# Designing a helical minibinder for a DUF302 protein

The surface this binder covers is a helix and the neighbouring strands of a DUF302 domain-containing protein from Ferroplasmaceae. Lysines and acidic residues lie there alongside nonpolar side chains, and the binder, 67 residues long, rests two helices across them.

Target sequence: MFLKYKSVHTFEETVKLATDFIKSKGITVFSIIDHRKNADNAGLEMQNETLILFGSPVVGTLLMKENPEIGIELPSKLLIYSTNSDVYILYKDPEEFLKVYAIRESTDAIEKLKMLYKQIVEQVI

Starting binder: SEEEERALLRPQLAVLSKLALLYFAAMDNPDESDDTYEYLRRRFRRADREFERLNREAERRERRRRQ

Computed backbone of the complex, before any changes:
Amino acid sequence: MFLKYKSVHTFEETVKLATDFIKSKGITVFSIIDHRKNADNAGLEMQNETLILFGSPVVGTLLMKENPEIGIELPSKLLIYSTNSDVYILYKDPEEFLKVYAIRESTDAIEKLKMLYKQIVEQVI
Amino acid sequence: SEEEERALLRPQLAVLSKLALLYFAAMDNPDESDDTYEYLRRRFRRADREFERLNREAERRERRRRQ
Repeated sequence: MFLKYKSVHTFEETVKLATDFIKSKGITVFSIIDHRKNADNAGLEMQNETLILFGSPVVGTLLMKENPEIGIELPSKLLIYSTNSDVYILYKDPEEFLKVYAIRESTDAIEKLKMLYKQIVEQVI
Repeated sequence: SEEEERALLRPQLAVLSKLALLYFAAMDNPDESDDTYEYLRRRFRRADREFERLNREAERRERRRRQ
């Protein structure tokens, strides 16, 4: 299940605000995947859509040591897209990983991910 | 209205973010009491549920307005 929020900013401003905030927390942005640019390079049209991959080795390692399968969900991802002139920010709720991957020891890592996502959302709503 | 929904959503998110900062600090402080840690954890989880409730309501109302 995804959590989705409507941004009060333009698409470009939303990407910049989210990215700048993540970096300001000392968190690595591994990749910014510009889906529209990739489509343009292939001669195709689509809406603005950007995926931001970010994380820290401390949180990721704790989770993956407890259950290696959670590694398919990592690094953390944030999706920003535009449709019908609205801009949205979307991510998987890390709370769901507790059940799906039976995380029982590294619950603080899940709480930290939840809190980080909410702080990012605060930058754009 | 959309303005009324935003008026409820932003203050609740601000509360959640402040609780997140305090909860982060408690997590990283080895001298923090268990009582304080549990208090902040409970407060953070309650604020998170309320924020998500308000956001889901705003999404439902937006969908109705588009139809």

All structures and binding outcomes here are computed by a structure prediction model, and none has been measured. Each round edits the reference, meaning the best design so far, and is compared with it. The starting binder is the first reference.

1. What does Leu16→Trp/Phe51→Glu do, with an edit on each binder helix? The pair is expected to hurt. In the reference, Leu16 leans on the target's Lys118, while Phe51 sits among its Tyr5, Lys118 and Ile125. The variant has no reliable bound position. A charge in that largely nonpolar spot may be costly, as may the bulk of tryptophan, but this round cannot separate them.

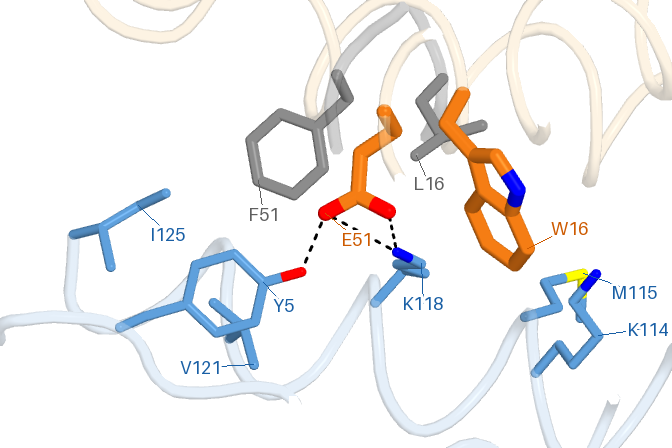
Leu16→Trp/Phe51→Glu, with old side chains in gray, new ones in orange and target residues, including Tyr5, Lys118 and Ile125, in blue. Here and below, any dashes link polar atoms that lie close in one sampled model; some don't hold up in repeat predictions, and the text doesn't count them.

2. How does Glu59→Asp, on the second helix, compare? Predicted affinity is lower. Glu59 only grazes the target's Lys4, yet the model cannot confidently dock the variant. Aspartate keeps the charge on a shorter arm, so reach could matter, though so faint a contact explains little.

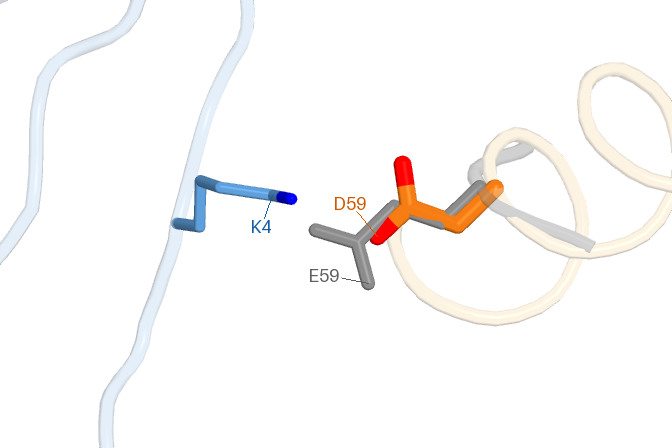
Glu59→Asp overlaid on the reference pose, beside target Lys4.

3. What follows from Tyr23→Arg on the first helix? This edit is expected to hurt. Tyr23 lies against Glu111 and Met115 of the target helix, and with arginine the binder's placement becomes uncertain. Although arginine could in principle pair with Glu111, it is probably a poor substitute for an aromatic ring against methionine.

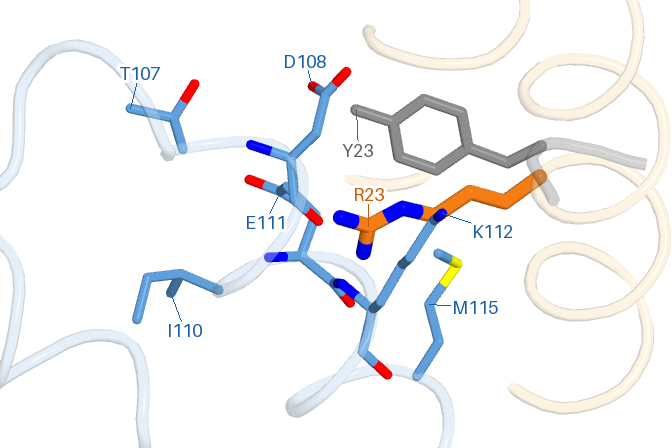
Tyr23→Arg on the reference pose, near target Asp108, Glu111, Lys112 and Met115.

4. And Asp28→Gly, at the end of that helix? Predicted affinity is lower than the reference's. Asp28 forms a salt bridge with the target's Lys112, and no convincing complex emerges without it. Glycine removes the charge and also tends to loosen helices, so either effect could be responsible.

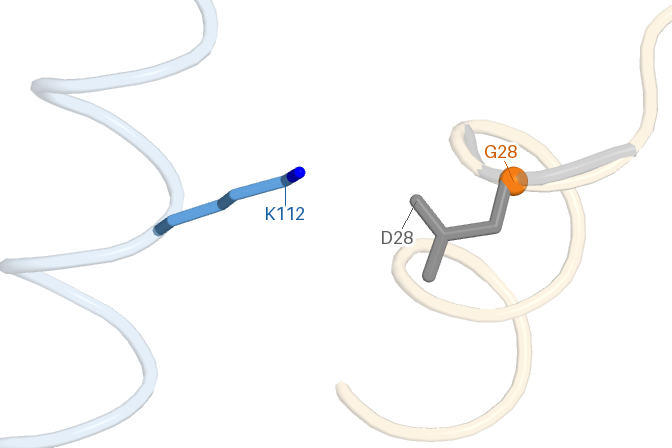
Asp28→Gly superimposed on the reference, with target Lys112.

5. What happens with Glu52→Trp/Asn55→Phe on the second helix? Together they are expected to hurt. Glu52 touches the target's Leu3 and Tyr5, hydrogen bonds to Tyr5 and pairs with Lys118. Asn55 also rests on Tyr5 and hydrogen bonds to the target backbone at Lys4. The variant cannot be placed with confidence, plausibly because these large rings cannot reproduce that polar network.

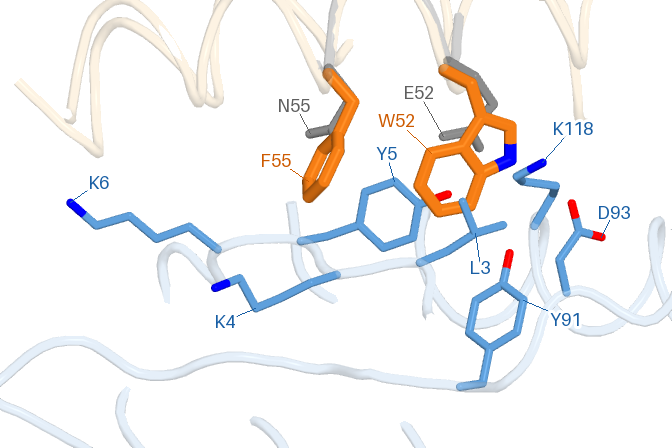
Glu52→Trp/Asn55→Phe on the reference pose, facing target Leu3, Lys4, Tyr5 and Lys118.

6. Where does Arg10→Asn/Glu52→Gly leave the design? Its predicted affinity is lower, and its binding mode is unresolved. Arg10, on the first helix, only brushes the target's Ile125, whereas glycine at 52 removes the side chain that links to Tyr5 and Lys118. That makes position 52 the likelier cause, although neither edit is tested alone.

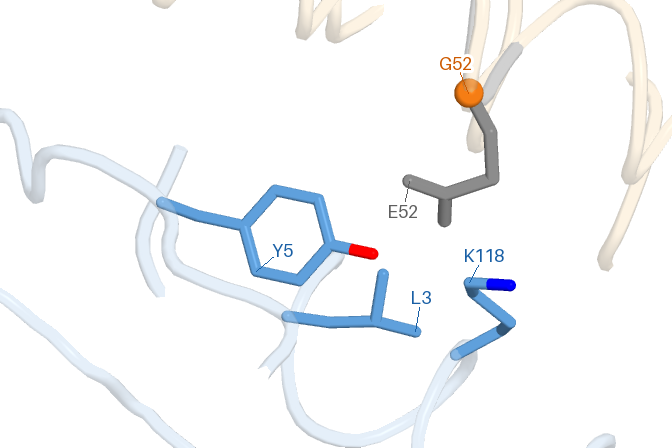
Glu52→Gly laid over the reference, with target Leu3, Tyr5 and Lys118.

7. What is the effect of Leu16→Ile? Predicted affinity is about the same, and the reference stays. Isoleucine gives up leucine's contact with the target's Lys118 and only just reaches Met115. Elsewhere, the binder's Leu13 picks up Lys118, while its Arg6 leaves Val8 and its Met27 leaves Glu111 and Met115. Position 16 seems to tolerate a similar nonpolar residue, perhaps because a neighbour covers for it.

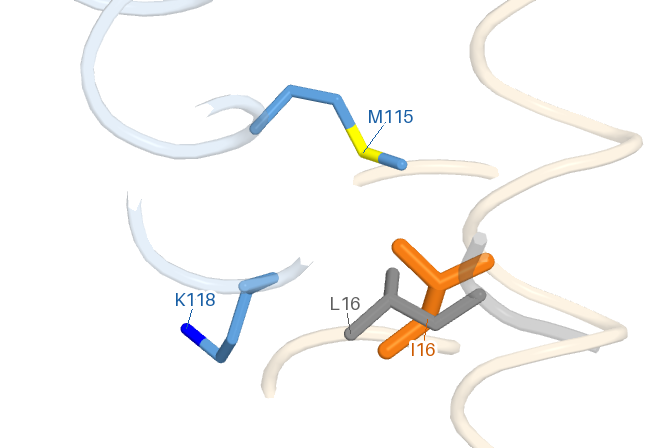
Leu16→Ile beside target Met115 and Lys118.

8. How does Phe51→Ser fare? It is expected to hurt. Small, polar serine is unlikely to fill the space the ring occupies among the target's Tyr5, Lys118 and Ile125, and the model finds no dependable pose. As a lone edit, it implicates position 51 more directly than round 1 does, and suggests a need for nonpolar bulk.

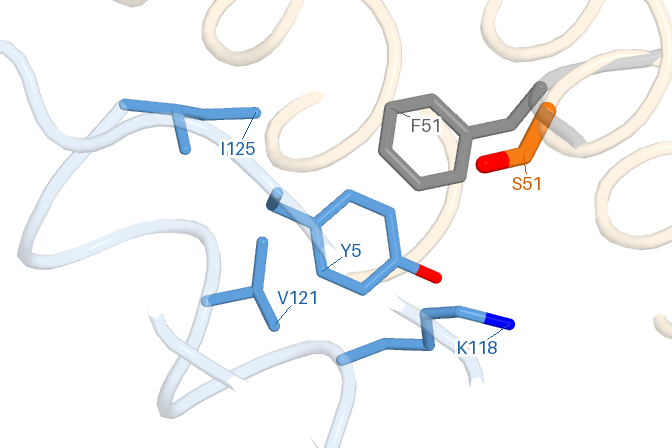
Phe51→Ser on the reference pose, among target Tyr5, Lys118, Val121 and Ile125.

9. What about Glu52→Tyr? Predicted affinity is lower, with no trustworthy complex to inspect. Tyrosine can pack and hydrogen bond, but it cannot keep glutamate's salt bridge to the target's Lys118. Together with the tryptophan and glycine variants, this suggests that the site between Tyr5 and Lys118 prefers a carboxylate.

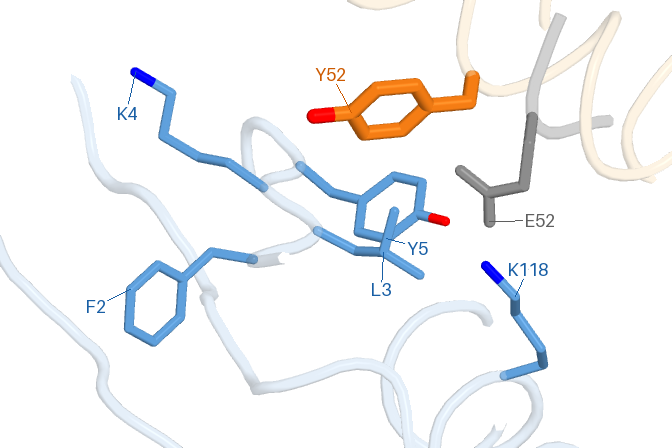
Glu52→Tyr with target residues including Leu3, Tyr5 and Lys118.

10. What comes of Phe24→Gln/Asp28→Gln on the first helix? The combination is expected to hurt. Phe24 covers the target's Lys112 and Met115, and Asp28 offsets the charge of that lysine. Glutamines supply neither a nonpolar face nor a negative charge, which may explain why the variant has no settled placement. Each edit's share is unknown.

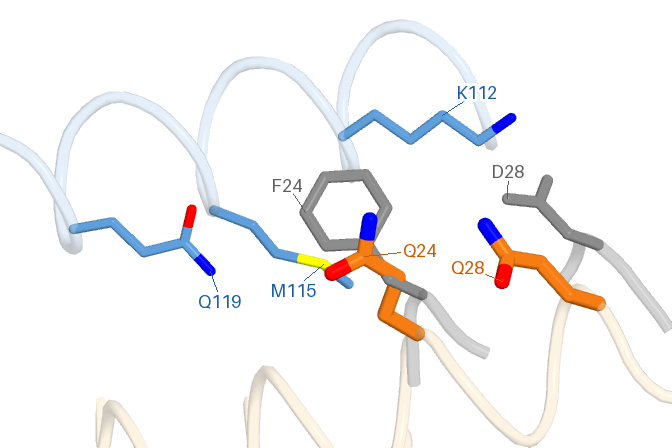
Phe24→Gln/Asp28→Gln opposite target Lys112, Met115 and Gln119.

11. How does Ser17→Asn/Glu62→His compare? Predicted affinity is far higher, and this variant becomes the reference. On the first helix, Asn17 keeps serine's hydrogen bond to the target's Glu122, adds another to the Lys118 backbone and nestles against Lys118 and Gln119. On the second, Glu62 pairs with the target's Lys6 but sits near the negative Asp86, whereas His62 touches Asp86 and hydrogen bonds to it. Among other shifts, the binder's Leu13 gains Lys118 and its Glu2 loses a salt bridge to Lys6. Both a closer fit and relief of repulsion could contribute.

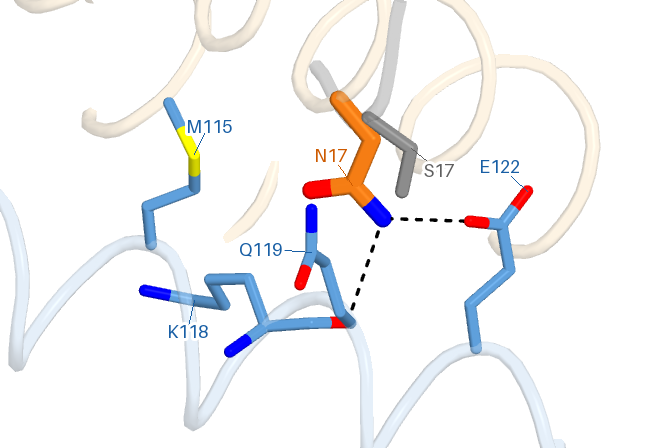
Ser17→Asn alongside target Met115, Lys118, Gln119 and Glu122.

12. What does Arg6→Phe do near the start of the first helix? It is expected to hurt. Both side chains lie against the target's Lys6, and in the variant the binder's His62 reaches that lysine too. The contacts do not explain the decline, and Arg6 is kept.

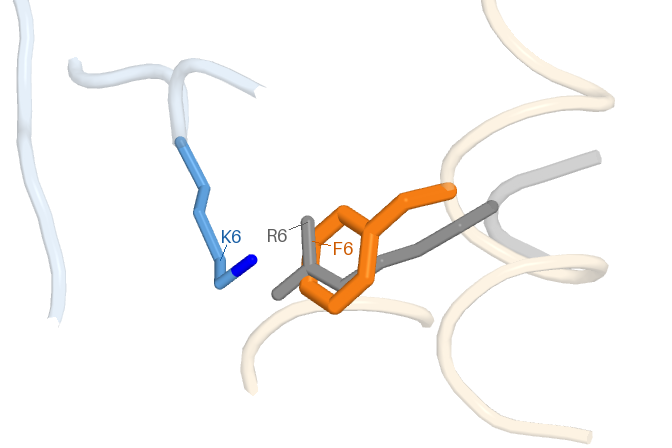
The binder's Arg6→Phe next to target Lys6.

13. And Arg45→Glu, on the second helix? Predicted affinity is far lower. In the reference, Arg45 makes salt bridges to the target's Glu95 and Glu111, despite the positive Lys114 close by. The variant no longer docks convincingly. Reversing the charge probably turns attraction to those glutamates into repulsion that Lys114 cannot offset.

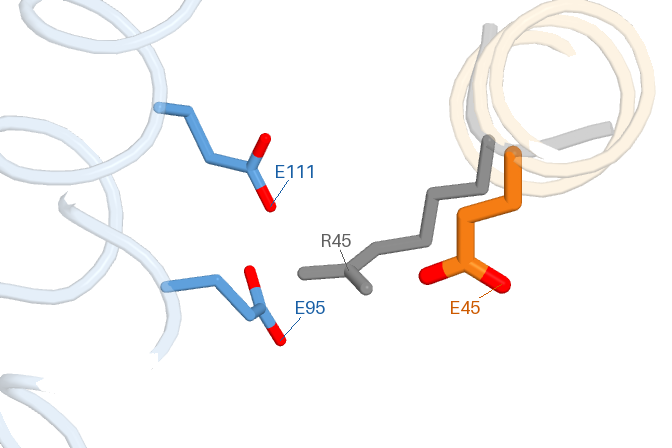
Arg45→Glu overlaid on the reference, with target Glu95 and Glu111.

14. What is the result of Asn55→Trp? The edit is expected to hurt badly. Like asparagine, tryptophan hydrogen bonds to the target's Lys4 backbone and rests on Tyr5, and it also reaches Ile125. The binder's Glu2 regains its salt bridge to Lys6, but His62 loses its hydrogen bond to Asp86. The larger ring may nudge the helix out of position, though the contacts hardly account for so large a drop.

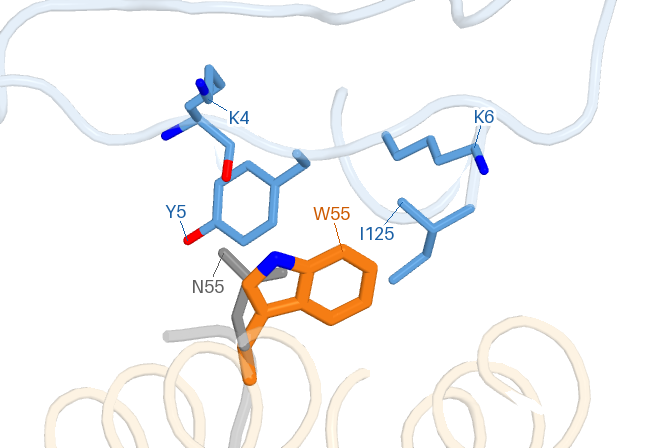
Asn55→Trp amid target Lys4, Tyr5, Lys6 and Ile125.

15. How does the design fare with Phe24→Met? This edit is expected to help, and it is carried into the reference. Phenylalanine contacts the target's Lys112 and Met115, while methionine keeps only Met115. Farther away, the binder's His62 settles against Lys6 and its Arg63 approaches the like-charged Lys4. A flexible nonpolar chain may fit Met115 more comfortably than a rigid ring, but the contacts alone show no clear reason.

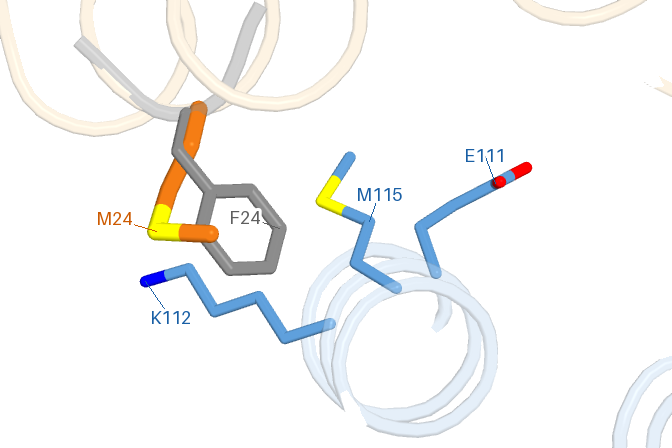
Phe24→Met facing target Glu111, Lys112 and Met115.

16. What happens with His62→Glu, which restores the starting residue? Predicted affinity is far lower, so histidine stays. His62 touches the target's Lys6 and Asp86 and hydrogen bonds to the latter, while the glutamate variant has no reliable pose. Repulsion from Asp86 is a likely cause. This isolates position 62 as important in this background, leaving the separate value of Asn17 unknown.

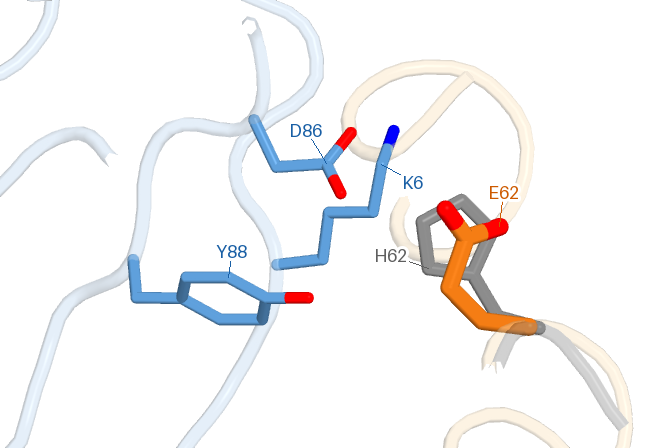
His62→Glu on the reference pose, near target Lys6, Asp86 and Tyr88.

The best design overall comes from round 15. It carries Ser17→Asn/Phe24→Met/Glu62→His, its interface is confidently modelled, and its predicted affinity is far higher than the starting binder's.

Final binder: SEEEERALLRPQLAVLNKLALLYMAAMDNPDESDDTYEYLRRRFRRADREFERLNREAERRHRRRRQ

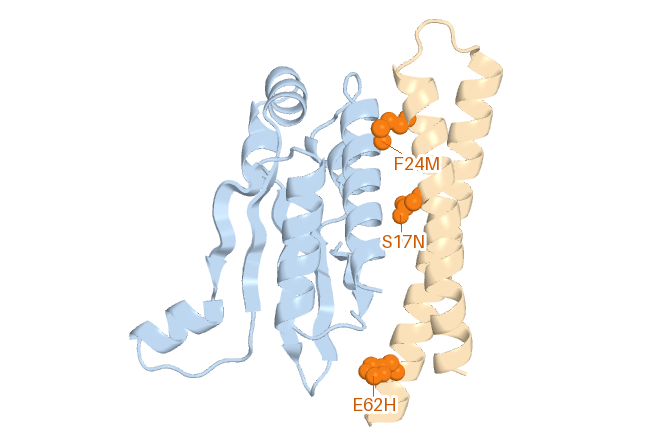
The whole final complex, with the target in pale blue, the binder in pale orange and side chains that differ from the start as orange spheres.

What does this target want from a binder? Along its helix, the predictions favor nonpolar cover: a large ring at binder position 51 against Tyr5, Lys118 and Ile125, and Tyr23 and Met24 over Met115. The binder's Leu13, Ala20, Met27 and Phe44 add to this surface in the model but are untested. Position 16 accepts leucine or isoleucine.

Around that core, the predictions favor matched polar partners. On the binder, that means Arg45 for the target's Glu95 and Glu111, Glu52 for Tyr5 and Lys118, Asp28 for Lys112, and His62 for Asp86. A compact Asn55 suits the backbone at target Lys4, and Asn17 fits beside Glu122, though its benefit is not isolated. Arg6 and Glu59 are also preferred to the replacements tried, for less obvious reasons.

The predictions argue against acidic residues at binder positions 45 and 62, small or charged ones at 51, arginine at 23, glycine at 28, and aromatic bulk at 52 or 55. They also caution against judging a side chain by how much it touches: Trp55 reaches more of the target and is expected to hurt, while Met24 reaches less and is expected to help.